The target is a lipocalin-like domain-containing protein from an Acidobacteriota bacterium: MRKYVFGACLVLAASAFGQGARSADPIFGRWMMDQTRSVNNRNGDHAKFPTQHVRILAPEAGGVRNTLADSPTSSPTYSYAAPFDGKDHPDSRTPGKDQTLAHWHLAPDLIVRLQKTDGKASEWVIYTVSSDGKTFTSISWAPSKPDLQDVQVFTRGN

The starting design is an 80-residue minibinder: MSALEELREKFLSTQGPGDLPLEIVIESKERGLSADEIKRRILEHLEYLRERRENGEEFDDDDDDDFDDDFDDDFDFDDD

Predicted starting complex, target first:
């Protein structure tokens, strides 16, 4: 009876092909915002996000390139790349401020990010991906106001 | 040193009143919980904090609010 050989062949072929073609973590992908599940609570008003956003996470330089656009058809509006090394790396998103980003890759589906502004922690971010690989969630808050958080939910696109 | 140990040390060195969600992340990873379960626990805690604020309890230990003025969202490139 060759059950283990058949199962092993299927697993190896699927793993080799799938892992080789998508050797990056499940966090990487093109993510389309689900505005109905997303909440911008920075001002305590549970506002909706004003536009549908696209977030693209791709592997780069031992870490991530994170690219944002205001819609699926818009040109990118912002991009950064930073390694998963827990160290502060420059971010030029806000002109005139000394900002840095640090990332911890705790699991293939779990990243923590710390933003500092002028050397002080200004934002914590948690990125997760659901076990089915279809939902990306970003949860962010300022250290001084943990009850004023953003929750951004995305579904995987093409 | 593992990424989780590095994060714990960073968390301890940057402690503020808003770091409780990170305690949940770190402790849940140490227990081997999945990212789905960690997300659920964080969201439940954040909802609890929102409910306390709505009932008149605040978590404003620093009155400067500088981080709110400088708070950058991954999305809102056009905001100052």
């Amino acid at each position: 009876m060759r059950k283990y050989v058949f199962g092993a062949c299927l697993v190896l072929a699927a793993s080799a092909f799938g892992q080789g073609a998508r050797s990056a973590d499940p966090i990487f992908g093109r993510w389309m915002m689900d505005q109905t599940r997303s909440v911008n609570n920075r001002n305590g008003d549970h506002a909706k996000f004003p536009t549908q956003h696209v977030r693209i996470l791709a592997p780069e330089a031992g870490g991530v390139r994170n690219t944002l656009a205001d819609s699926p058809t818009s040109s990118p509006t912002y991009s950064y790349a930073a390694p998963f090394d827990g160290k502060d790396h420059p971010d030029s998103r806000t002109p005139g401020k000394d900002q840095t980003l640090a990332h911890w890759h705790l699991a293939p589906d779990l990243i923590v990010r710390l933003q500092k502004t002028d050397g002080k922690a200004s934002e914590w971010v948690i990125y997760t991906v659901s076990s089915d690989g279809k939902t990306f969630t970003s949860i962010s808050w300022a250290p001084s106001k943990p009850d004023l958080q953003d929750v951004q939910v995305f579904t995987r696109g093409n | 040193m593992s990424a989780l140990e590095e994060l714990r040390e960073k968390f301890l060195s940057t402690q503020g009143p808003g770091d409780l969600p990170l305690e949940i992340v770190i402790e849940s990873k140490e227990r081997g919980l999945s990212a789905d379960e960690i997300k659920r626990r964080i969201l439940e805690h954040l909802e609890y904090l929102r409910e306390r604020r709505e009932n008149g309890e605040e978590f404003d230990d620093d009155d400067d609010d500088d981080f709110d003025d400088d708070f950058d969202d991954d999305f809102d490139f056009d905001d100052d």

The site is mostly a β-sheet face. The binder's first helix lies over target W104 and L106, its second over W124 and W141, and its third runs from S131 across I139 to the loop at P146 and D147. An acidic, phenylalanine-rich tail follows. Every structure and outcome here is a model prediction, so experiments could disagree. Each mutant is made from, and compared with, the best design so far, the incumbent.

## Mutant 1

L46F/R53K is expected to be a stronger binder and becomes the incumbent. On helix 3, L46 touches only target Q149, whereas phenylalanine also reaches I139, W141 and P146. K53 keeps the salt bridge to target D147. The ring's broader nonpolar packing is the likelier cause, though the changes come together.

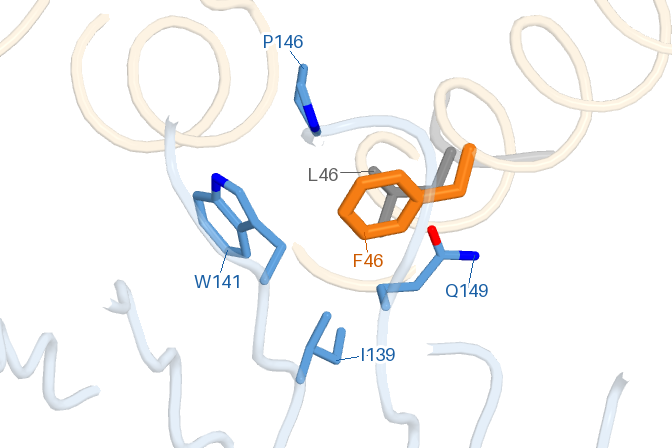
L46F beside target I139, W141, P146 and Q149, with the old side chain gray, the new orange and target residues blue. Only one of the repeated predictions is pictured each time, with dashes for its possible hydrogen bonds; the description keeps to bonds found in a majority of the models.

## Mutant 2

With V25Y/F77W, we expect a much weaker binder. Beforehand, V25 rests on target I126, and the tail's F77 on the loop around target F49. The mutant has no reliable pose, so crowding by either larger side chain is only a guess.

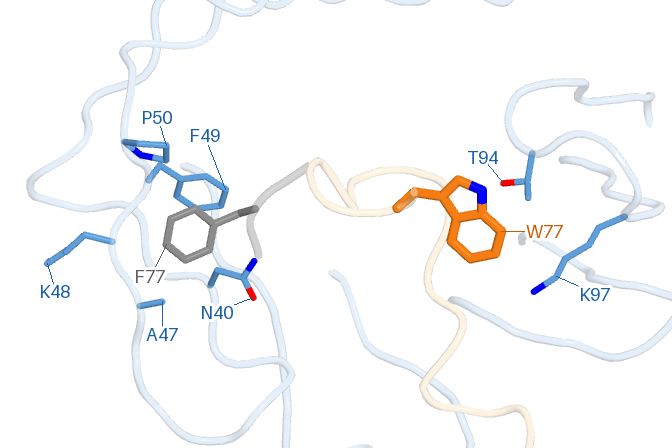
F77W, overlaid on the earlier pose, near target N40, K48, F49 and P50.

## Mutant 3

K53I/F75Y is expected to bind about as well, so the incumbent stays. Isoleucine touches target D147 without a salt bridge. The pose shifts, and Y75 merely grazes target R42, abandoning F75's contacts, including H53 and L68. Neither interaction seems essential.

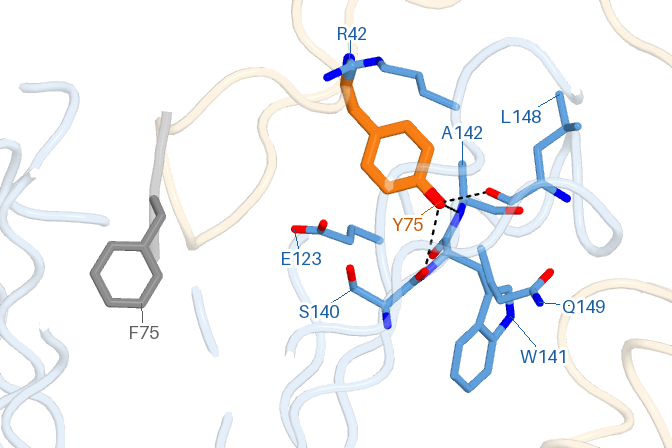
F75Y, with the old binder overlaid on the new pose, near target R42, E123 and W141.

## Mutant 4

A stronger binder is expected from L22I/K39R, which is carried forward. On helix 2, branched I22 touches target W124, I126 and W141, where leucine reached only W124. On helix 3, R39 still packs against target T137 but moves its hydrogen bond to T128. Either could contribute.

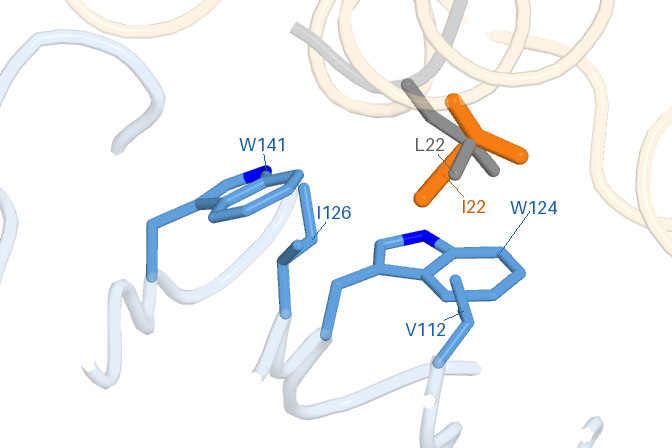
L22I among target V112, W124, I126 and W141.

## Mutant 5

P21W/D72N is expected to be a weaker binder. Tryptophan keeps proline's contact with target W141 and adds Q149 and a hydrogen bond to the P146 backbone. N72 removes a charge near target E123 and D150. But the pose shifts, and binder D19, I22 and I42 lose contacts with target W124 or I126. The bulky ring may displace the helices.

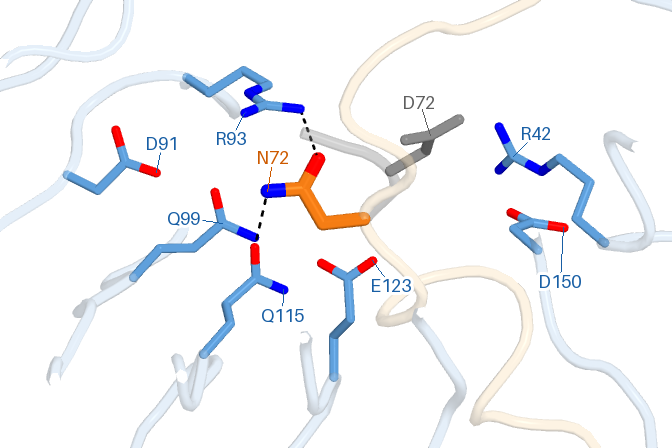
D72N near target R93, Q99, Q115 and E123.

## Mutant 6

For K10F/D72S, expected binding is essentially unchanged. On helix 1, phenylalanine gives up the salt bridge to target D88, but loses the repulsion from K116 and adds packing on W124. S72 hydrogen-bonds to target D150 instead of repelling it. Gains and losses may cancel.

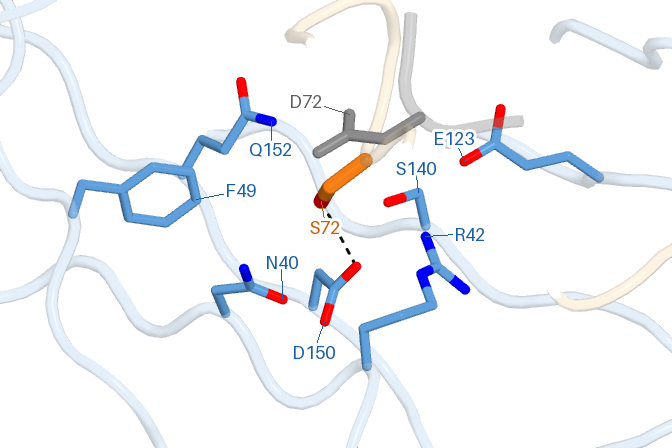
D72S near target E123, D150 and Q152.

## Mutant 7

L43V/F46I is expected to be a far weaker binder. V43 loses leucine's hold on target I139 and V151. I46 takes over those contacts but leaves W141, P146 and Q149. The pose shifts and helix 2 loses hydrogen bonds, suggesting that the smaller pair cannot seat helix 3 as before.

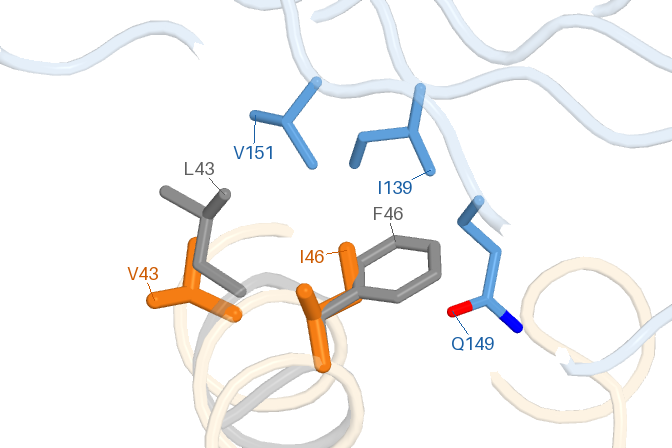
F46I and L43V, with the old binder overlaid on the new pose, near target I139, Q149 and V151.

## Mutant 8

L7F/F71E also gives a much weaker expected binder. F7 touches the same target residues as leucine: W104, L106, V112 and W124. E71 loses phenylalanine's contact with target Q99. The pose moves, and binder K10 and K29 lose packing. The ring may wedge helix 1 outward, but the tail change could also matter.

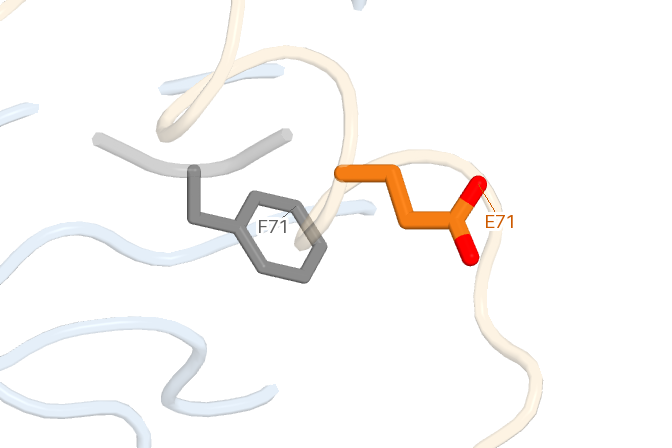
F71E, with the old binder overlaid on the new pose and no target residue close enough to draw.

## Mutant 9

We expect D36L/R39T to be a far weaker binder. D36 hydrogen-bonds to the side chain and backbone of target S131, while leucine has no polar group and makes no lasting contact. T39 keeps the bond to target T128 but loses T137. Together they probably loosen the start of helix 3.

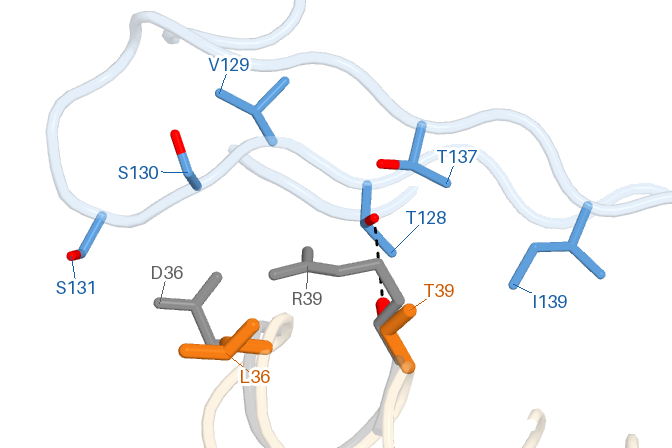
R39T and D36L near target T128, S130, S131 and T137.

## Mutant 10

I38S/L49M is expected to be a weaker binder. M49 touches target P146 and D147 just as leucine does, and I38 only grazes target L110, which serine leaves. These contacts explain little; a small polar residue at 38 might weaken the binder's own packing.

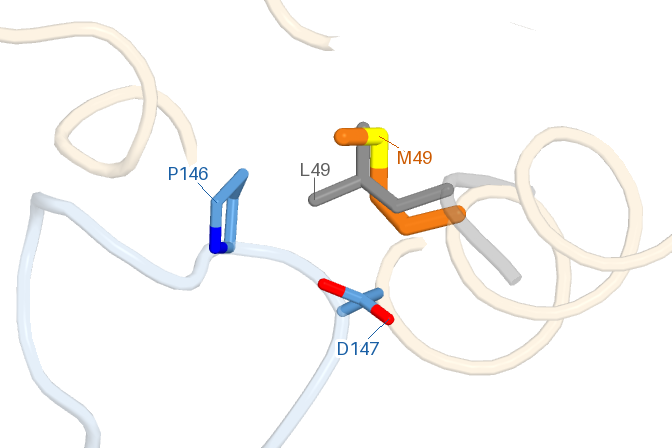
L49M beside target P146 and D147.

## Mutant 11

K10V/F59Y leaves expected binding about level. Valine keeps target W104, losing L114, the D88 salt bridge and the K116 repulsion. Y59 lets go of target D147. As with phenylalanine, position 10 seems able to do without its charge.

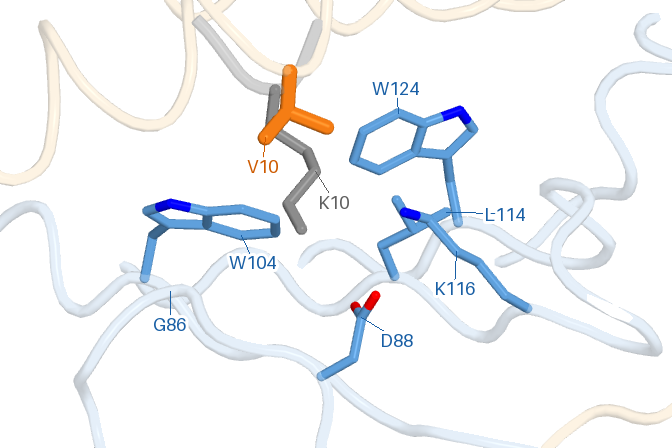
K10V near target D88, W104, L114 and K116.

## Mutant 12

No real difference in binding is expected for L49F/F75K. F49 retains target D147 but not P146, and K75 loses all of phenylalanine's packing, including target M33 and H53. Again, the ring at 75 looks dispensable.

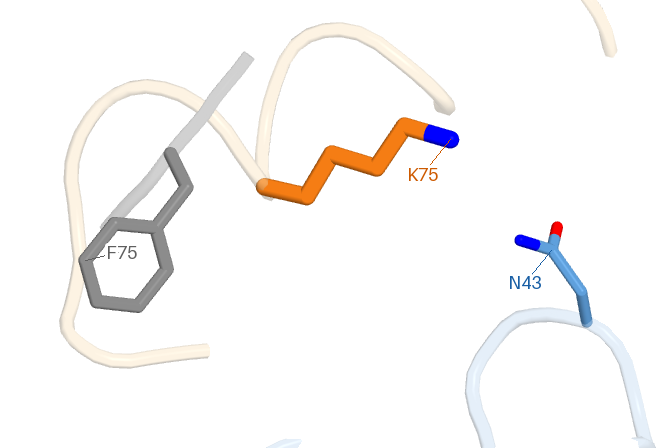
F75K, with the old binder overlaid on the new pose, near target N43.

## Mutant 13

F59Y/D66T is expected to match the incumbent. The pose shifts, Y59 again leaves target D147, and T66 drops aspartate's faint contact with target K145. These loop contacts apparently contribute little.

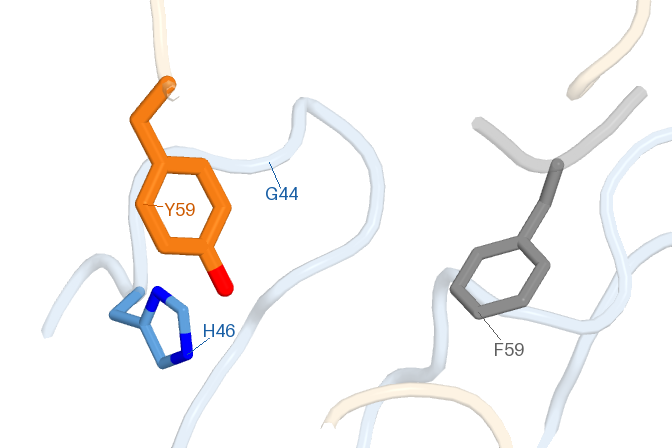
F59Y, with the old binder overlaid on the new pose, near target G44 and H46.

## Mutant 14

With I22T/K29R, we expect a comparable binder. Threonine loses target I126 and W141 but hydrogen-bonds to W124. R29 trades packing on target L106 and L110 for a hydrogen bond to the L106 backbone. Polar contacts may offset the lost nonpolar ones.

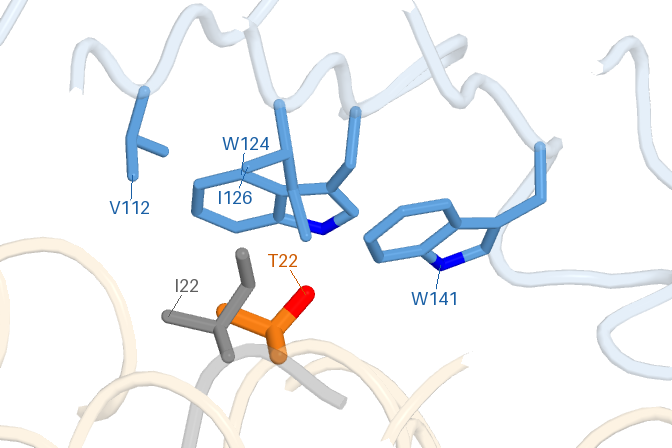
I22T among target V112, W124, I126 and W141.

## Mutant 15

D19S/E23L is expected to be a stronger binder and takes over as incumbent. Serine preserves the hydrogen bond to target W124 and also packs against it. Position 23 makes no steady contact either way. Shedding two negative charges, or stabilizing helix 2, might help, but the changes are not separated.

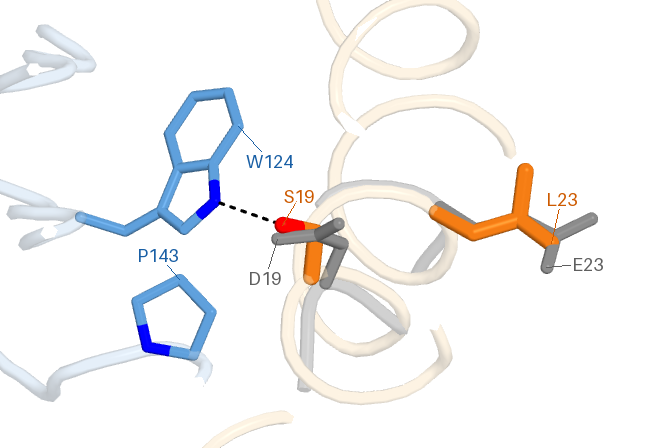
D19S and E23L near target W124 and P143.

## Mutant 16

A far weaker binder is expected from S19F/F46L. F19 cannot hydrogen-bond to target W124 and lies against W141 and P146 instead. L46 again reaches only target Q149, and the pose shifts. This fits the earlier signs favoring phenylalanine at 46, though the lost hydrogen bond may share the blame.

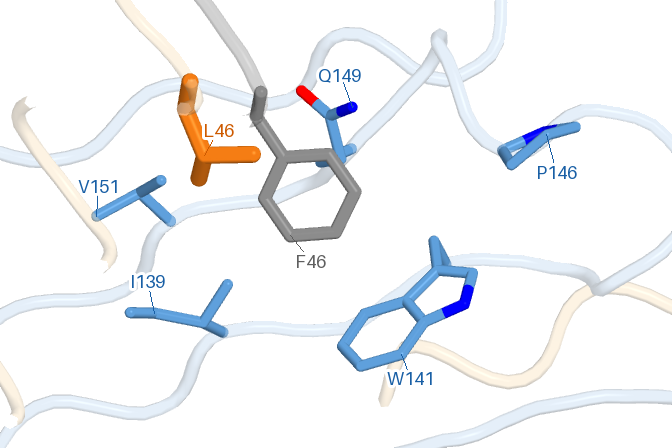
F46L near target I139, W141, P146 and Q149.

## Mutant 17

T14E/R41K is expected to be neither stronger nor weaker. E14 swaps packing on target A121 for a salt bridge to K116, while position 41 stays off the interface. The pose shifts and hydrogen bonds from binder K10 and R50 disappear, perhaps offsetting the bridge.

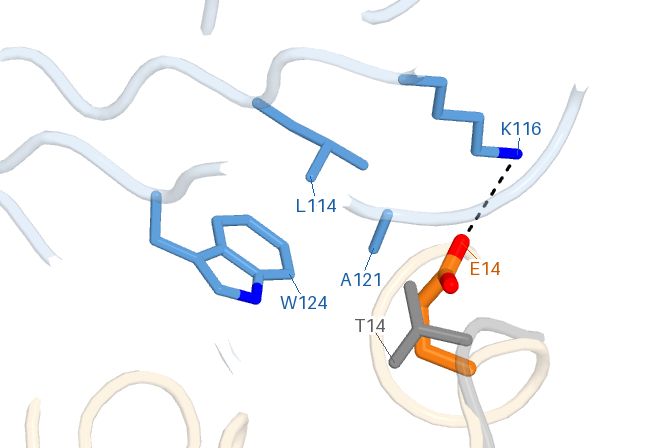
T14E near target K116 and A121.

## Mutant 18

Expected binding holds steady with E6Q/I38V. Like glutamate, Q6 only brushes target D85 and W104. V38 loses the slight contact with target L110, as serine did, suggesting that any need at 38 is for nonpolar character within the binder.

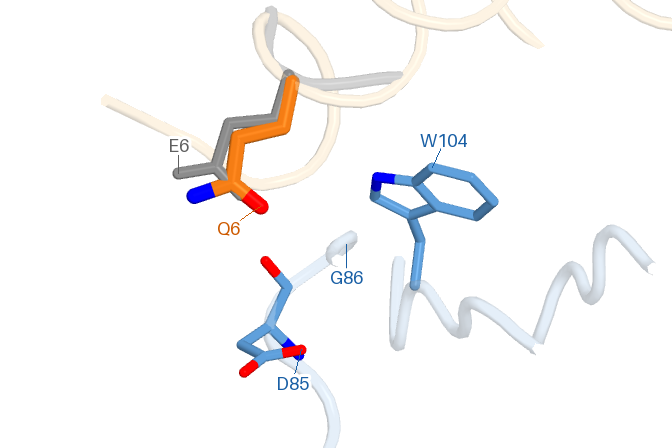
E6Q near target D85, G86 and W104.

## Mutant 19

I22A/D72E is expected to be a similar binder. Alanine keeps target W124 and W141 but loses I126. E72 moves the salt bridge from target R42 to R113, still beside the like charge of E123. Position 22 apparently tolerates smaller residues.

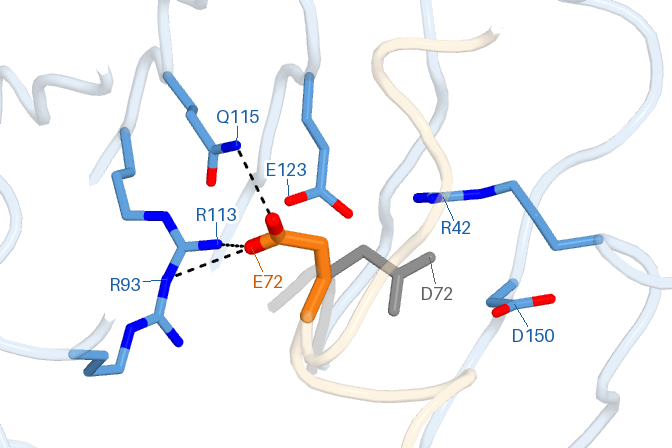
D72E near target R42, R113 and E123.

## What the predictions favor

The best design is mutant 15, which carries D19S/L22I/E23L/K39R/L46F/R53K and is expected to be a much stronger binder than the start: MSALEELREKFLSTQGPGSLPILIVIESKERGLSADEIRRRILEHFEYLRERKENGEEFDDDDDDDFDDDFDDDFDFDDD

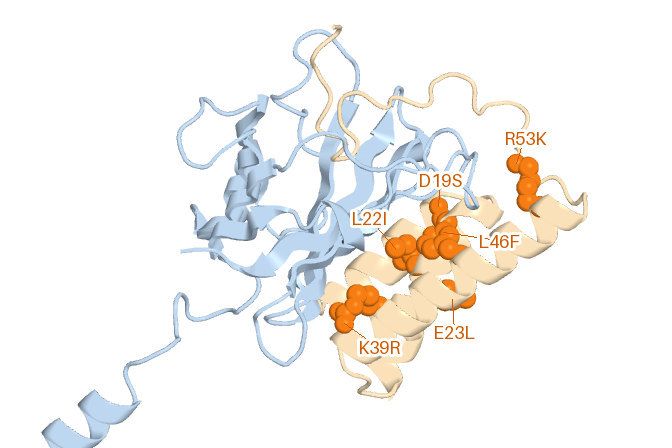
The final complex, with target pale blue, binder pale orange and side chains that differ from the start as orange spheres.

Because changes come in pairs, preferences at single positions remain inferences. The predictions favor nonpolar coverage of the target's sheet: binder L7 against W104, L106 and V112; I22 and V25 against I126; I42 and L43 against I139; and especially a phenylalanine at 46 spanning I139, W141, P146 and Q149.

Around that core, they favor polar anchors: a small hydrogen-bonding residue at binder 19 for target W124, aspartate at 36 for S131, and a long side chain such as arginine at 39 for T128 and T137. Binder positions 10, 22 and 53 accept varied chemistry, as do tail positions 59 and 75.

They argue against adding aromatic bulk at binder 7, 19, 21 or 25, shrinking 43 and 46, making 38 polar, or making 36 nonpolar. An extra salt bridge or hydrogen bond brings little predicted benefit when the helices lose their seating on the sheet.